The target was a TAR DNA-binding protein 43 N-terminal domain-containing protein from Clupeocephala.

Target sequence: MTECYIRVAEDENEEPMEIPSEEDGTVLLSTVAAQFPGACGLRYRSPVSQCMRGVRLVEGVLHAPESDWSNLVYVVNYPKGKIRSGSIGFI

Starting minibinder: PVSLEDVMDPELRRLFRRVRRRERRVSRRFVRRVYQRLAYYLENYYQLSPEEREAYNQYLSRLLRRLLRQAQ

Predicted complex (target, then binder):
């Protein structure tokens, strides 16, 4: 069993929460969703290109973008809401 | 109009009212994120189990407490 964790936040500038990884170095989406209900994935900022990149998700399993998760902060992705963006009638 | 308070437990309701009074002290981006998460919870409320609803209330309370800390 590994003791590795990945650092996950809702914004790059926010203090991250540590989410445990699996023995093989992957992270279960369900483990992320336990702390971030509704999460559907992760993204990160490439330190080389400065572009945001998605984390590979296959059948509920998140895979490290390279050989490991490094010291990056991963940001949670959520699905789009069904509430219209321009609706002001909710008041 | 749909009331968000109808789906909140008492603690979350109290926090939300405090947030409403102080949200102008925090970045619009963070406030927008908070409301997007609340909207998602409201949208999915009736499809959630009691345990999932509890998890959402705990998460949302954590999020609102963070907002209130930044508004100090």
């Amino acid at each position: 069993m590994t003791e590795c964790y990945i650092r996950v936040a809702e914004d790059e500038n926010e203090e991250p929460m540590e989410i445990p990884s699996e023995e093989d170095g992957t992270v279960l989406l369900s483990t992320v969703a336990a702390q971030f209900p509704g999460a559907c994935g992760l993204r990160y900022r490439s330190p080389v290109s400065q572009c945001m990149r998605g984390v590979r998700l296959v059948e509920g399993v998140l895979h490290a973008p390279e050989s490991d998760w490094s010291n990056l902060v991963y940001v949670v992705n959520y699905p789009k809401g069904k509430i219209r963006s321009g609706s002001i009638g909710f008041i | 109009p749909v009331s968000l308070e109808d789906v909140m437990d008492p603690e979350l309701r109290r926090l939300f009212r405090r947030v409403r009074r102080r949200e102008r002290r925090v970045s619009r981006r963070f406030v927008r994120r908070v409301y997007q998460r609340l909207a998602y919870y409201l949208e999915n409320y009736y499809q959630l189990s009691p345990e999932e609803r509890e998890a959402y209330n705990q998460y949302l309370s954590r999020l609102l407490r963070r907002l209130l800390r930044q508004a100090q």

All structures and binding effects described here were computed, not measured.

## Mutant 1: Glu43→Ala

Glu43, in the binder's second helix, lay against the target's Lys82. The mutant was a better predicted binder and replaced the starting design as the reference. Ala43 made no lasting contact, but the pose shifted and the binder's Arg66 gained a salt bridge to the target's Glu10. Removing the glutamate may have let the binder settle more favorably.

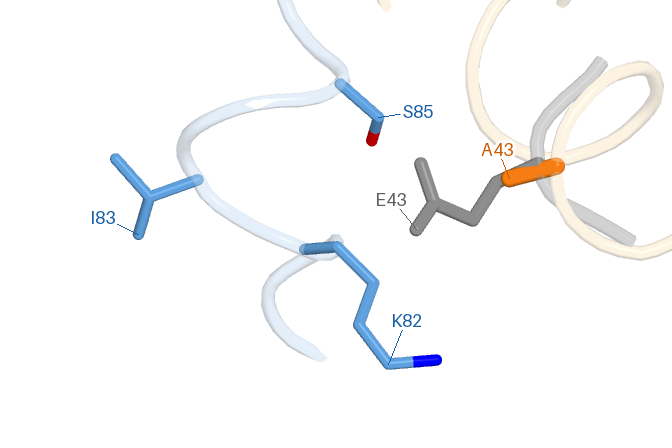
Glu43→Ala near the target's Lys82, Ile83 and Ser85, with the old side chain gray, the new one orange and target residues blue. Throughout, dashed lines are the polar contacts of just the one model drawn; the discussion ignores those that don't recur across predictions.

## Mutant 2: Tyr40→Trp/Glu52→Phe

The binder's Tyr40, in helix 2, rested on the target's Gly38, while Glu52, in helix 3, had no stable partner. This mutant was a far poorer predicted binder. It could not be placed reliably on the target, and either new ring could have been responsible.

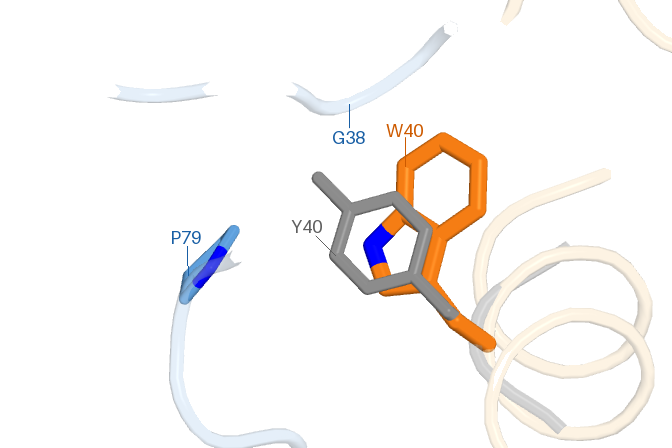
Tyr40→Trp overlaid on the reference pose, beside the target's Gly38 and Pro79.

## Mutant 3: Glu52→Phe/Ser61→Asp

Neither of these helix 3 residues held a steady contact with the target. The pair gave a much poorer predicted binder, with no dependable pose. Lost contacts could not explain that, though Phe52 was common to this mutant and the previous one.

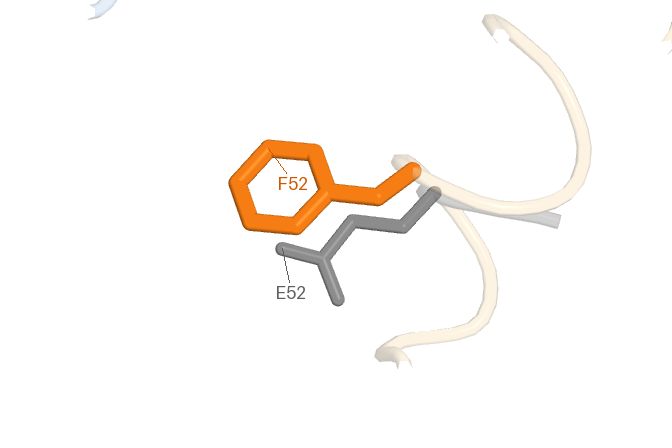
Glu52→Phe overlaid on the reference pose, with no target residue close enough to draw.

## Mutant 4: Arg33→Gln/Tyr56→Ile

Arg33, in helix 2, lay against the target's Glu10 and formed a salt bridge with its Glu14. Tyr56, in helix 3, packed against the target's Pro37 and hydrogen-bonded to its backbone. The result was a far poorer predicted binder, and its placement was uncertain. Glutamine lacks the charge and isoleucine the ring and hydroxyl, so either loss could have mattered.

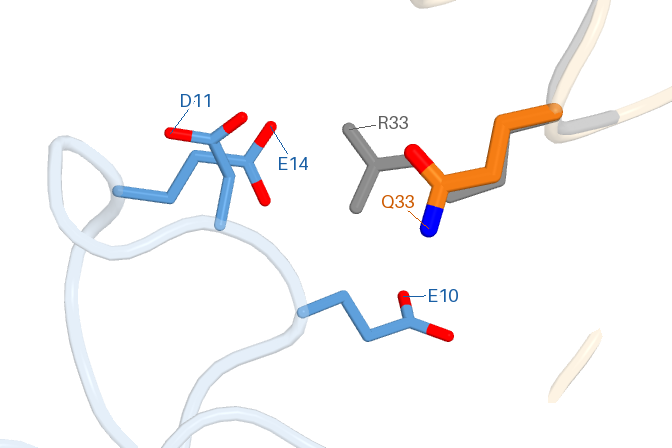
Arg33→Gln overlaid on the reference pose, near the target's Glu10, Asp11 and Glu14.

## Mutant 5: Tyr56→Leu/Arg66→Gln

The binder's Tyr56 held the target's Pro37, and Arg66, further along helix 3, made salt bridges to the target's Glu10 and Glu14. This too was a much poorer predicted binder, without a reliable pose. Aromatic rings pack well against proline and arginine complements acids, so both edits plausibly removed useful chemistry.

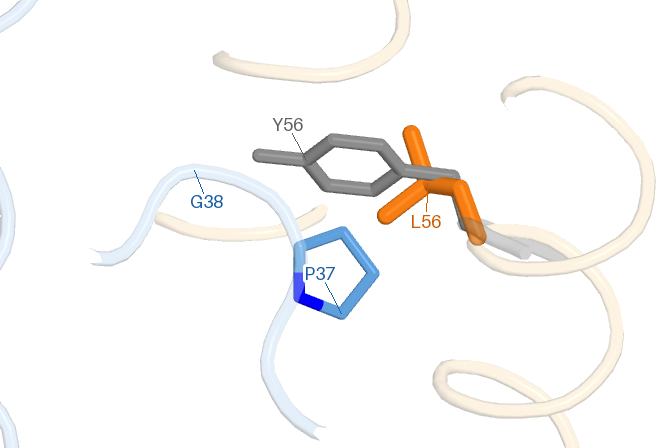
Tyr56→Leu beside the target's Pro37 and Gly38.

## Mutant 6: Glu52→Phe

The binder's Glu52, which had no persistent target contact, was now changed alone. The mutant was a far poorer predicted binder, and no convincing complex emerged. In this background the edit sufficed to do the damage, so its partners in mutants 2 and 3 need not have been harmful.

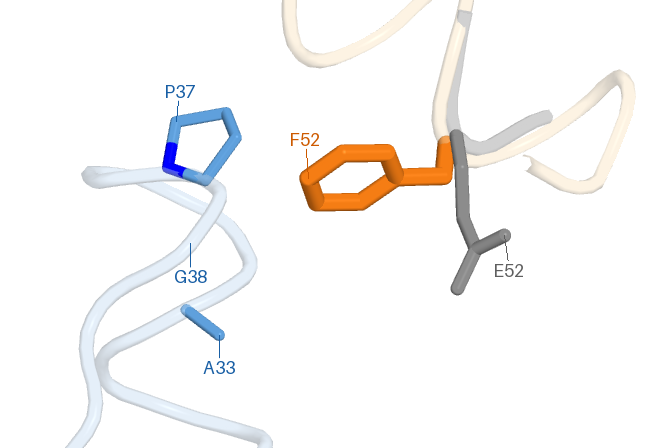
Glu52→Phe overlaid on the reference pose, near the target's Ala33, Pro37 and Gly38.

## Mutant 7: Tyr40→Trp/Ser61→Asp

The binder's Tyr40 touched the target's Gly38, and Ser61 had no steady partner. Together the edits made a better predicted binder, and both entered the reference. The pose shifted, with Trp40 still on Gly38 and Asp61 making no lasting contact. A broader ring may cover the exposed backbone of a glycine better, but neither edit was tested alone.

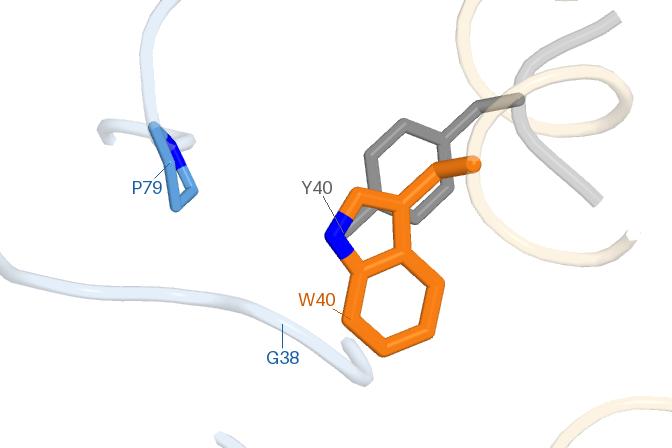
Tyr40→Trp beside the target's Gly38 and Pro79.

## Mutant 8: Glu52→Phe

In the new reference, the binder's Glu52 still had no regular partner on the target. Replacing it again yielded a much poorer predicted binder with no trustworthy pose. Trp40 and Asp61 had not made the edit tolerable, and the contacts did not reveal why.

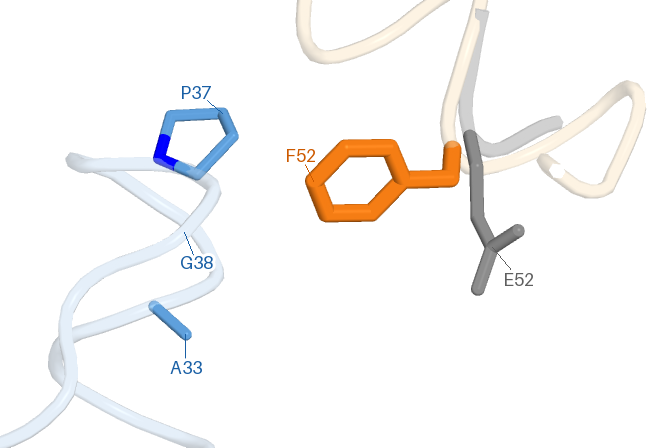
Glu52→Phe overlaid on the reference pose, with the target's Ala33, Pro37 and Gly38.

## Mutant 9: Arg33→Met

The binder's Arg33 now formed salt bridges with the target's Glu10 and Glu14, also packing against Glu10 and hydrogen-bonding to its backbone. The methionine mutant was a far poorer predicted binder and found no settled position. Methionine is long and flexible but neutral, which suggested that this acidic loop needed arginine's charged, hydrogen-bonding tip.

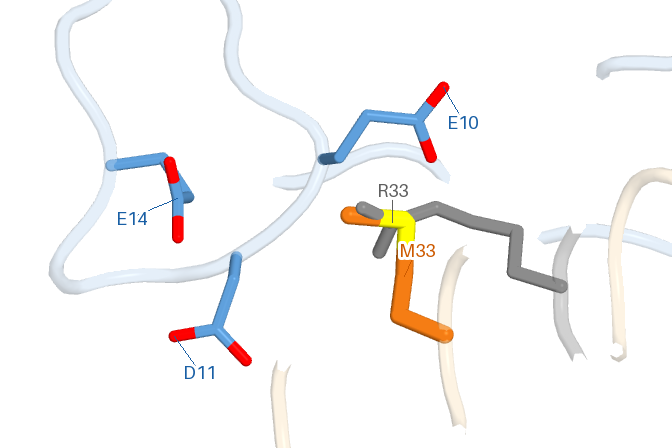
Arg33→Met near the target's Glu10, Asp11 and Glu14.

## Mutant 10: Met8→Ser/Glu52→Phe

Met8, in a loop near the binder's N-terminus, had no consistent target contact, and neither did Glu52. The combination was a much poorer predicted binder. Its pose was unreliable, as with Phe52 alone, so little could be learned about Ser8.

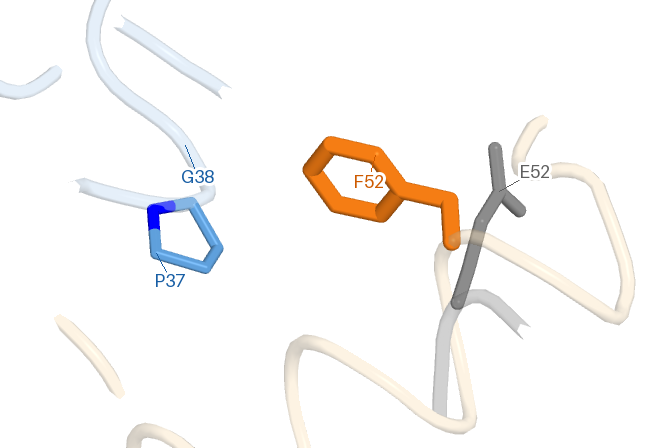
Glu52→Phe near the target's Pro37 and Gly38.

## Mutant 11: Glu23→Leu/Glu52→Phe

Glu23 sat in the binder's first helix and, like Glu52, did not steadily engage the target. Making both hydrophobic produced a far poorer predicted binder that could not be placed with confidence. Any effect of Leu23 was hidden behind that of Phe52.

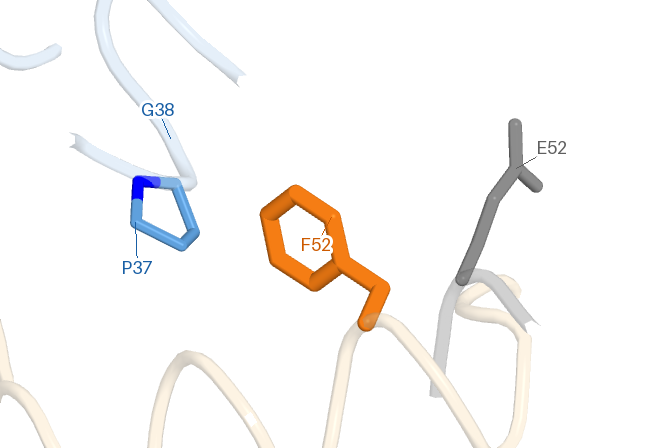
Glu52→Phe with the target's Pro37 and Gly38.

## Mutant 12: Gln36→Ser/Arg62→Tyr

Gln36, in helix 2, only grazed the target's Ile83. Arg62, in helix 3, lay against the target's Met17 and hydrogen-bonded to the backbone of its Gln35. The mutant was a much poorer predicted binder, lacking a clear pose. A rigid tyrosine might not reach a backbone carbonyl as arginine can, although Ser36 may have contributed.

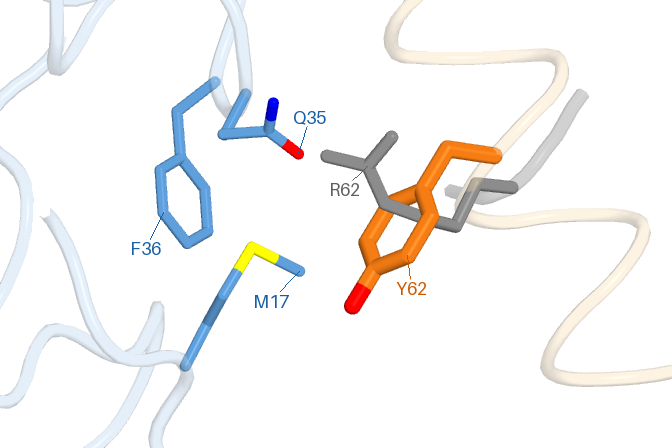
Arg62→Tyr near the target's Met17, Gln35 and Phe36.

## Mutant 13: Arg33→Lys/Arg37→Lys

Arg33 engaged the target's Glu10 and Glu14. Arg37, one turn along helix 2, packed against the target's Tyr78 and hydrogen-bonded to the backbone of its Pro37. Although charge was conserved, this was a far poorer predicted binder.

In a shifted pose, Lys33 kept the salt bridges and packing but lost the hydrogen bond to Glu10's backbone, and Lys37 traded its old partners for a salt bridge to Glu10. The binder's Trp40 left the target's Gly38, and its Arg66 lost Glu10. Arginine's flat, hydrogen-bonding guanidinium group probably mattered at one or both positions.

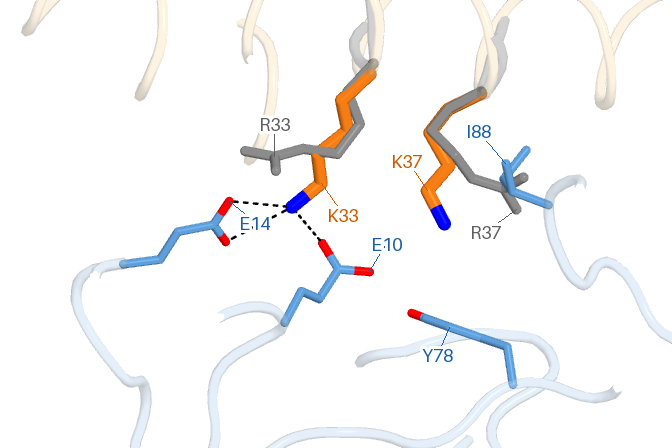
Arg33→Lys/Arg37→Lys, with the old binder overlaid on the new pose, near the target's Glu10, Glu14, Tyr78 and Ile88.

## Mutant 14: Phe30→Asn/Leu63→Asn

Phe30, in helix 2, brushed the target's Glu14, and Leu63, in helix 3, brushed its Glu10. The mutant was a poorer predicted binder. Both asparagines kept those light contacts, but the pose moved. The binder's Ala55 met the target's Pro37, while Trp40 lost Gly38, Arg33 its backbone hydrogen bond to Glu10, and Arg66 its salt bridge to Glu10. Asparagine is polar and a weak helix former, so it may have loosened the helices presenting these side chains.

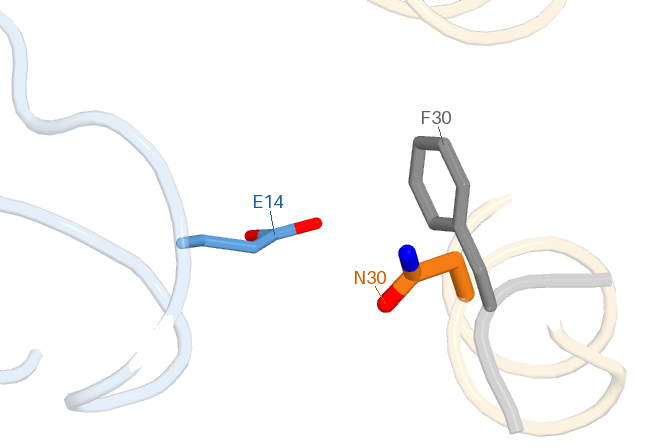
Phe30→Asn beside the target's Glu14, with the old binder overlaid on the new pose.

## Mutant 15: Glu52→Phe/Glu54→Arg

Neither glutamate, both early in helix 3, had a steady target contact. This mutant was a better predicted binder and became the reference.

The pose shifted and Phe52 packed against the target's Pro37, while Arg54 found no lasting partner. The binder's Arg33 gained a salt bridge to the target's Asp11 but gave up its salt bridge and hydrogen bond to Glu10, and Trp40 left Gly38. Since Phe52 alone had been harmful in this background, Arg54 evidently made the difference, perhaps by changing local charge so that the ring could reach the proline. Arg54 was never tested alone.

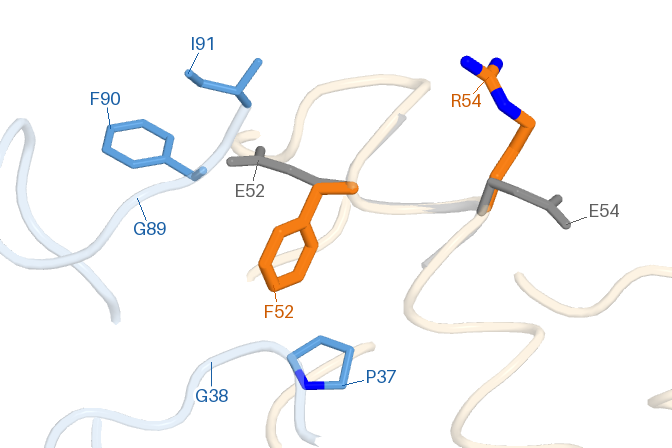
Glu52→Phe/Glu54→Arg, with the old binder overlaid on the new pose, near the target's Pro37, Gly38, Gly89, Phe90 and Ile91.

## Mutant 16: Leu48→Ile/Arg62→Leu

Leu48, in the loop between helices 2 and 3, made glancing contact with the target's Ile83, and Arg62 hydrogen-bonded to the backbone of the target's Gln35. The edits gave a much poorer predicted binder with no reliable placement. Leucine's side chain cannot donate that bond, a plausible cause, though the effect of Ile48 could not be separated.

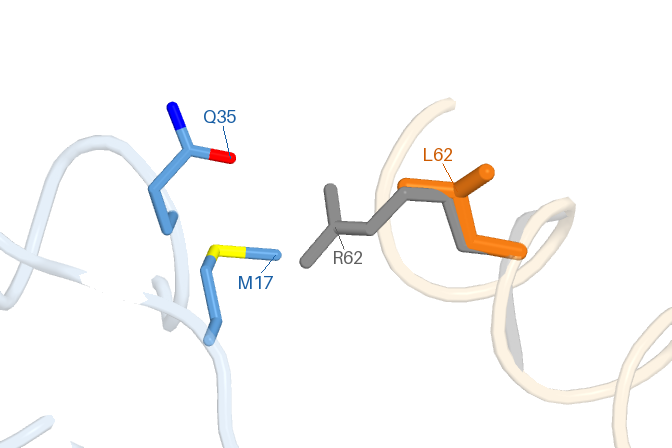
Arg62→Leu overlaid on the reference pose, near the target's Met17 and Gln35.

## Mutant 17: Tyr56→Asp/Arg66→Ile

The binder's Tyr56 rested on the target's Pro37, and Arg66 paired with the target's Glu10 and Glu14. The mutant was a far poorer predicted binder, and its pose was unresolved. As in mutant 5, the likely cause was losing the ring on the proline, the charge beside the acids, or both.

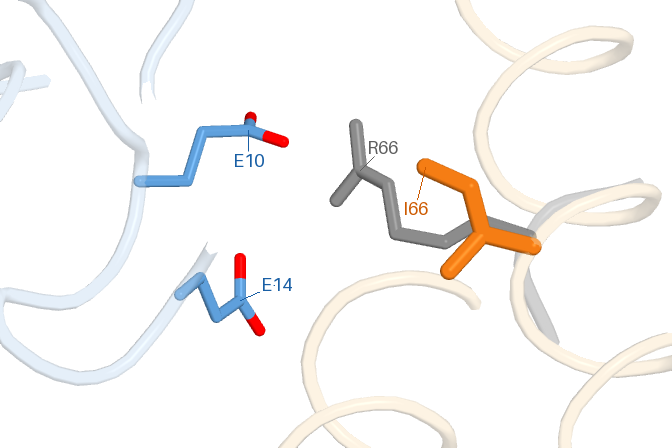
Arg66→Ile overlaid on the reference pose, near the target's Glu10 and Glu14.

## Mutant 18: Ser49→Lys/Arg66→Ala

Ser49, in the loop before helix 3, lightly touched the target's Ile91, while Arg66 made its salt bridges to the target's Glu10 and Glu14. This was a much poorer predicted binder.

Ala66 had no steady contact. Lys49 packed against the target's Gly89 and Phe90 and formed a backbone-to-backbone hydrogen bond with Gly89. The binder's Gln47 did likewise with the backbone of Ile91, and its Asn44 and Leu48 met Phe90. These gains on the target's probably flexible tail apparently could not offset the lost salt bridges.

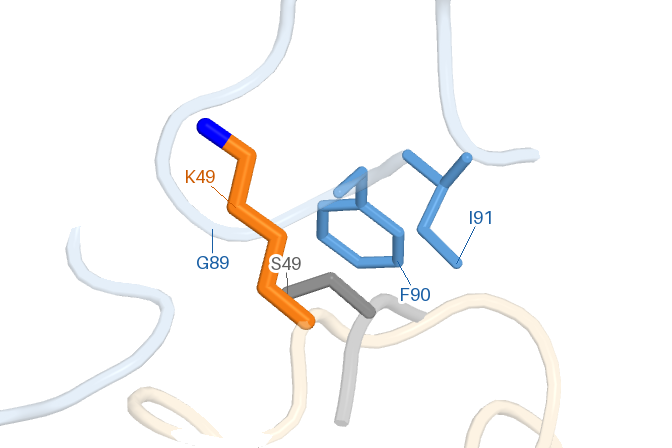
Ser49→Lys beside the target's Gly89, Phe90 and Ile91.

## The resulting design

The overall best was mutant 15, carrying Tyr40→Trp/Glu43→Ala/Glu52→Phe/Glu54→Arg/Ser61→Asp. It was a far better predicted binder than the starting design, with a confidently modelled interface.

Final sequence: PVSLEDVMDPELRRLFRRVRRRERRVSRRFVRRVYQRLAWYLANYYQLSPEFRRAYNQYLDRLLRRLLRQAQ

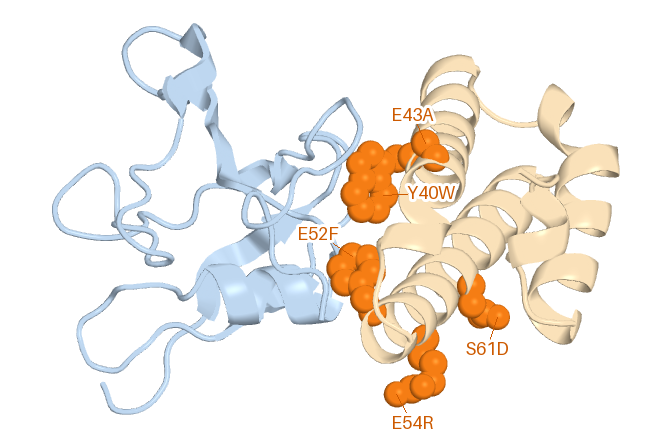
The final complex, with the target pale blue, the binder pale orange and side chains that differ from the start as orange spheres.

## What the predictions favored

The predictions favored arginines at binder positions 29, 33 and 66, facing the target's acidic Glu10, Asp11 and Glu14. They also favored keeping Arg37 against the target's Tyr78 and Arg62 at the backbone of its Gln35. The target's Pro37 suited aromatic rings, supplied by Phe52, Tyr56 and Tyr59, the last also hydrogen-bonding to Glu10.

Along helix 2, Trp40 ended up against the target's Pro79 and Ile83 and hydrogen-bonded to its Gly81 backbone, while Asn44 and Gln47 also met Ile83. Alanine was preferred to glutamate at binder position 43.

The changes to avoid were neutralizing Arg33, swapping Arg33 and Arg37 for lysines, making Phe30 and Leu63 both asparagine, and introducing Phe52 without Arg54. Replacing Tyr56, Arg62 or Arg66 also always gave poorer predicted binders, though each was changed only alongside another edit.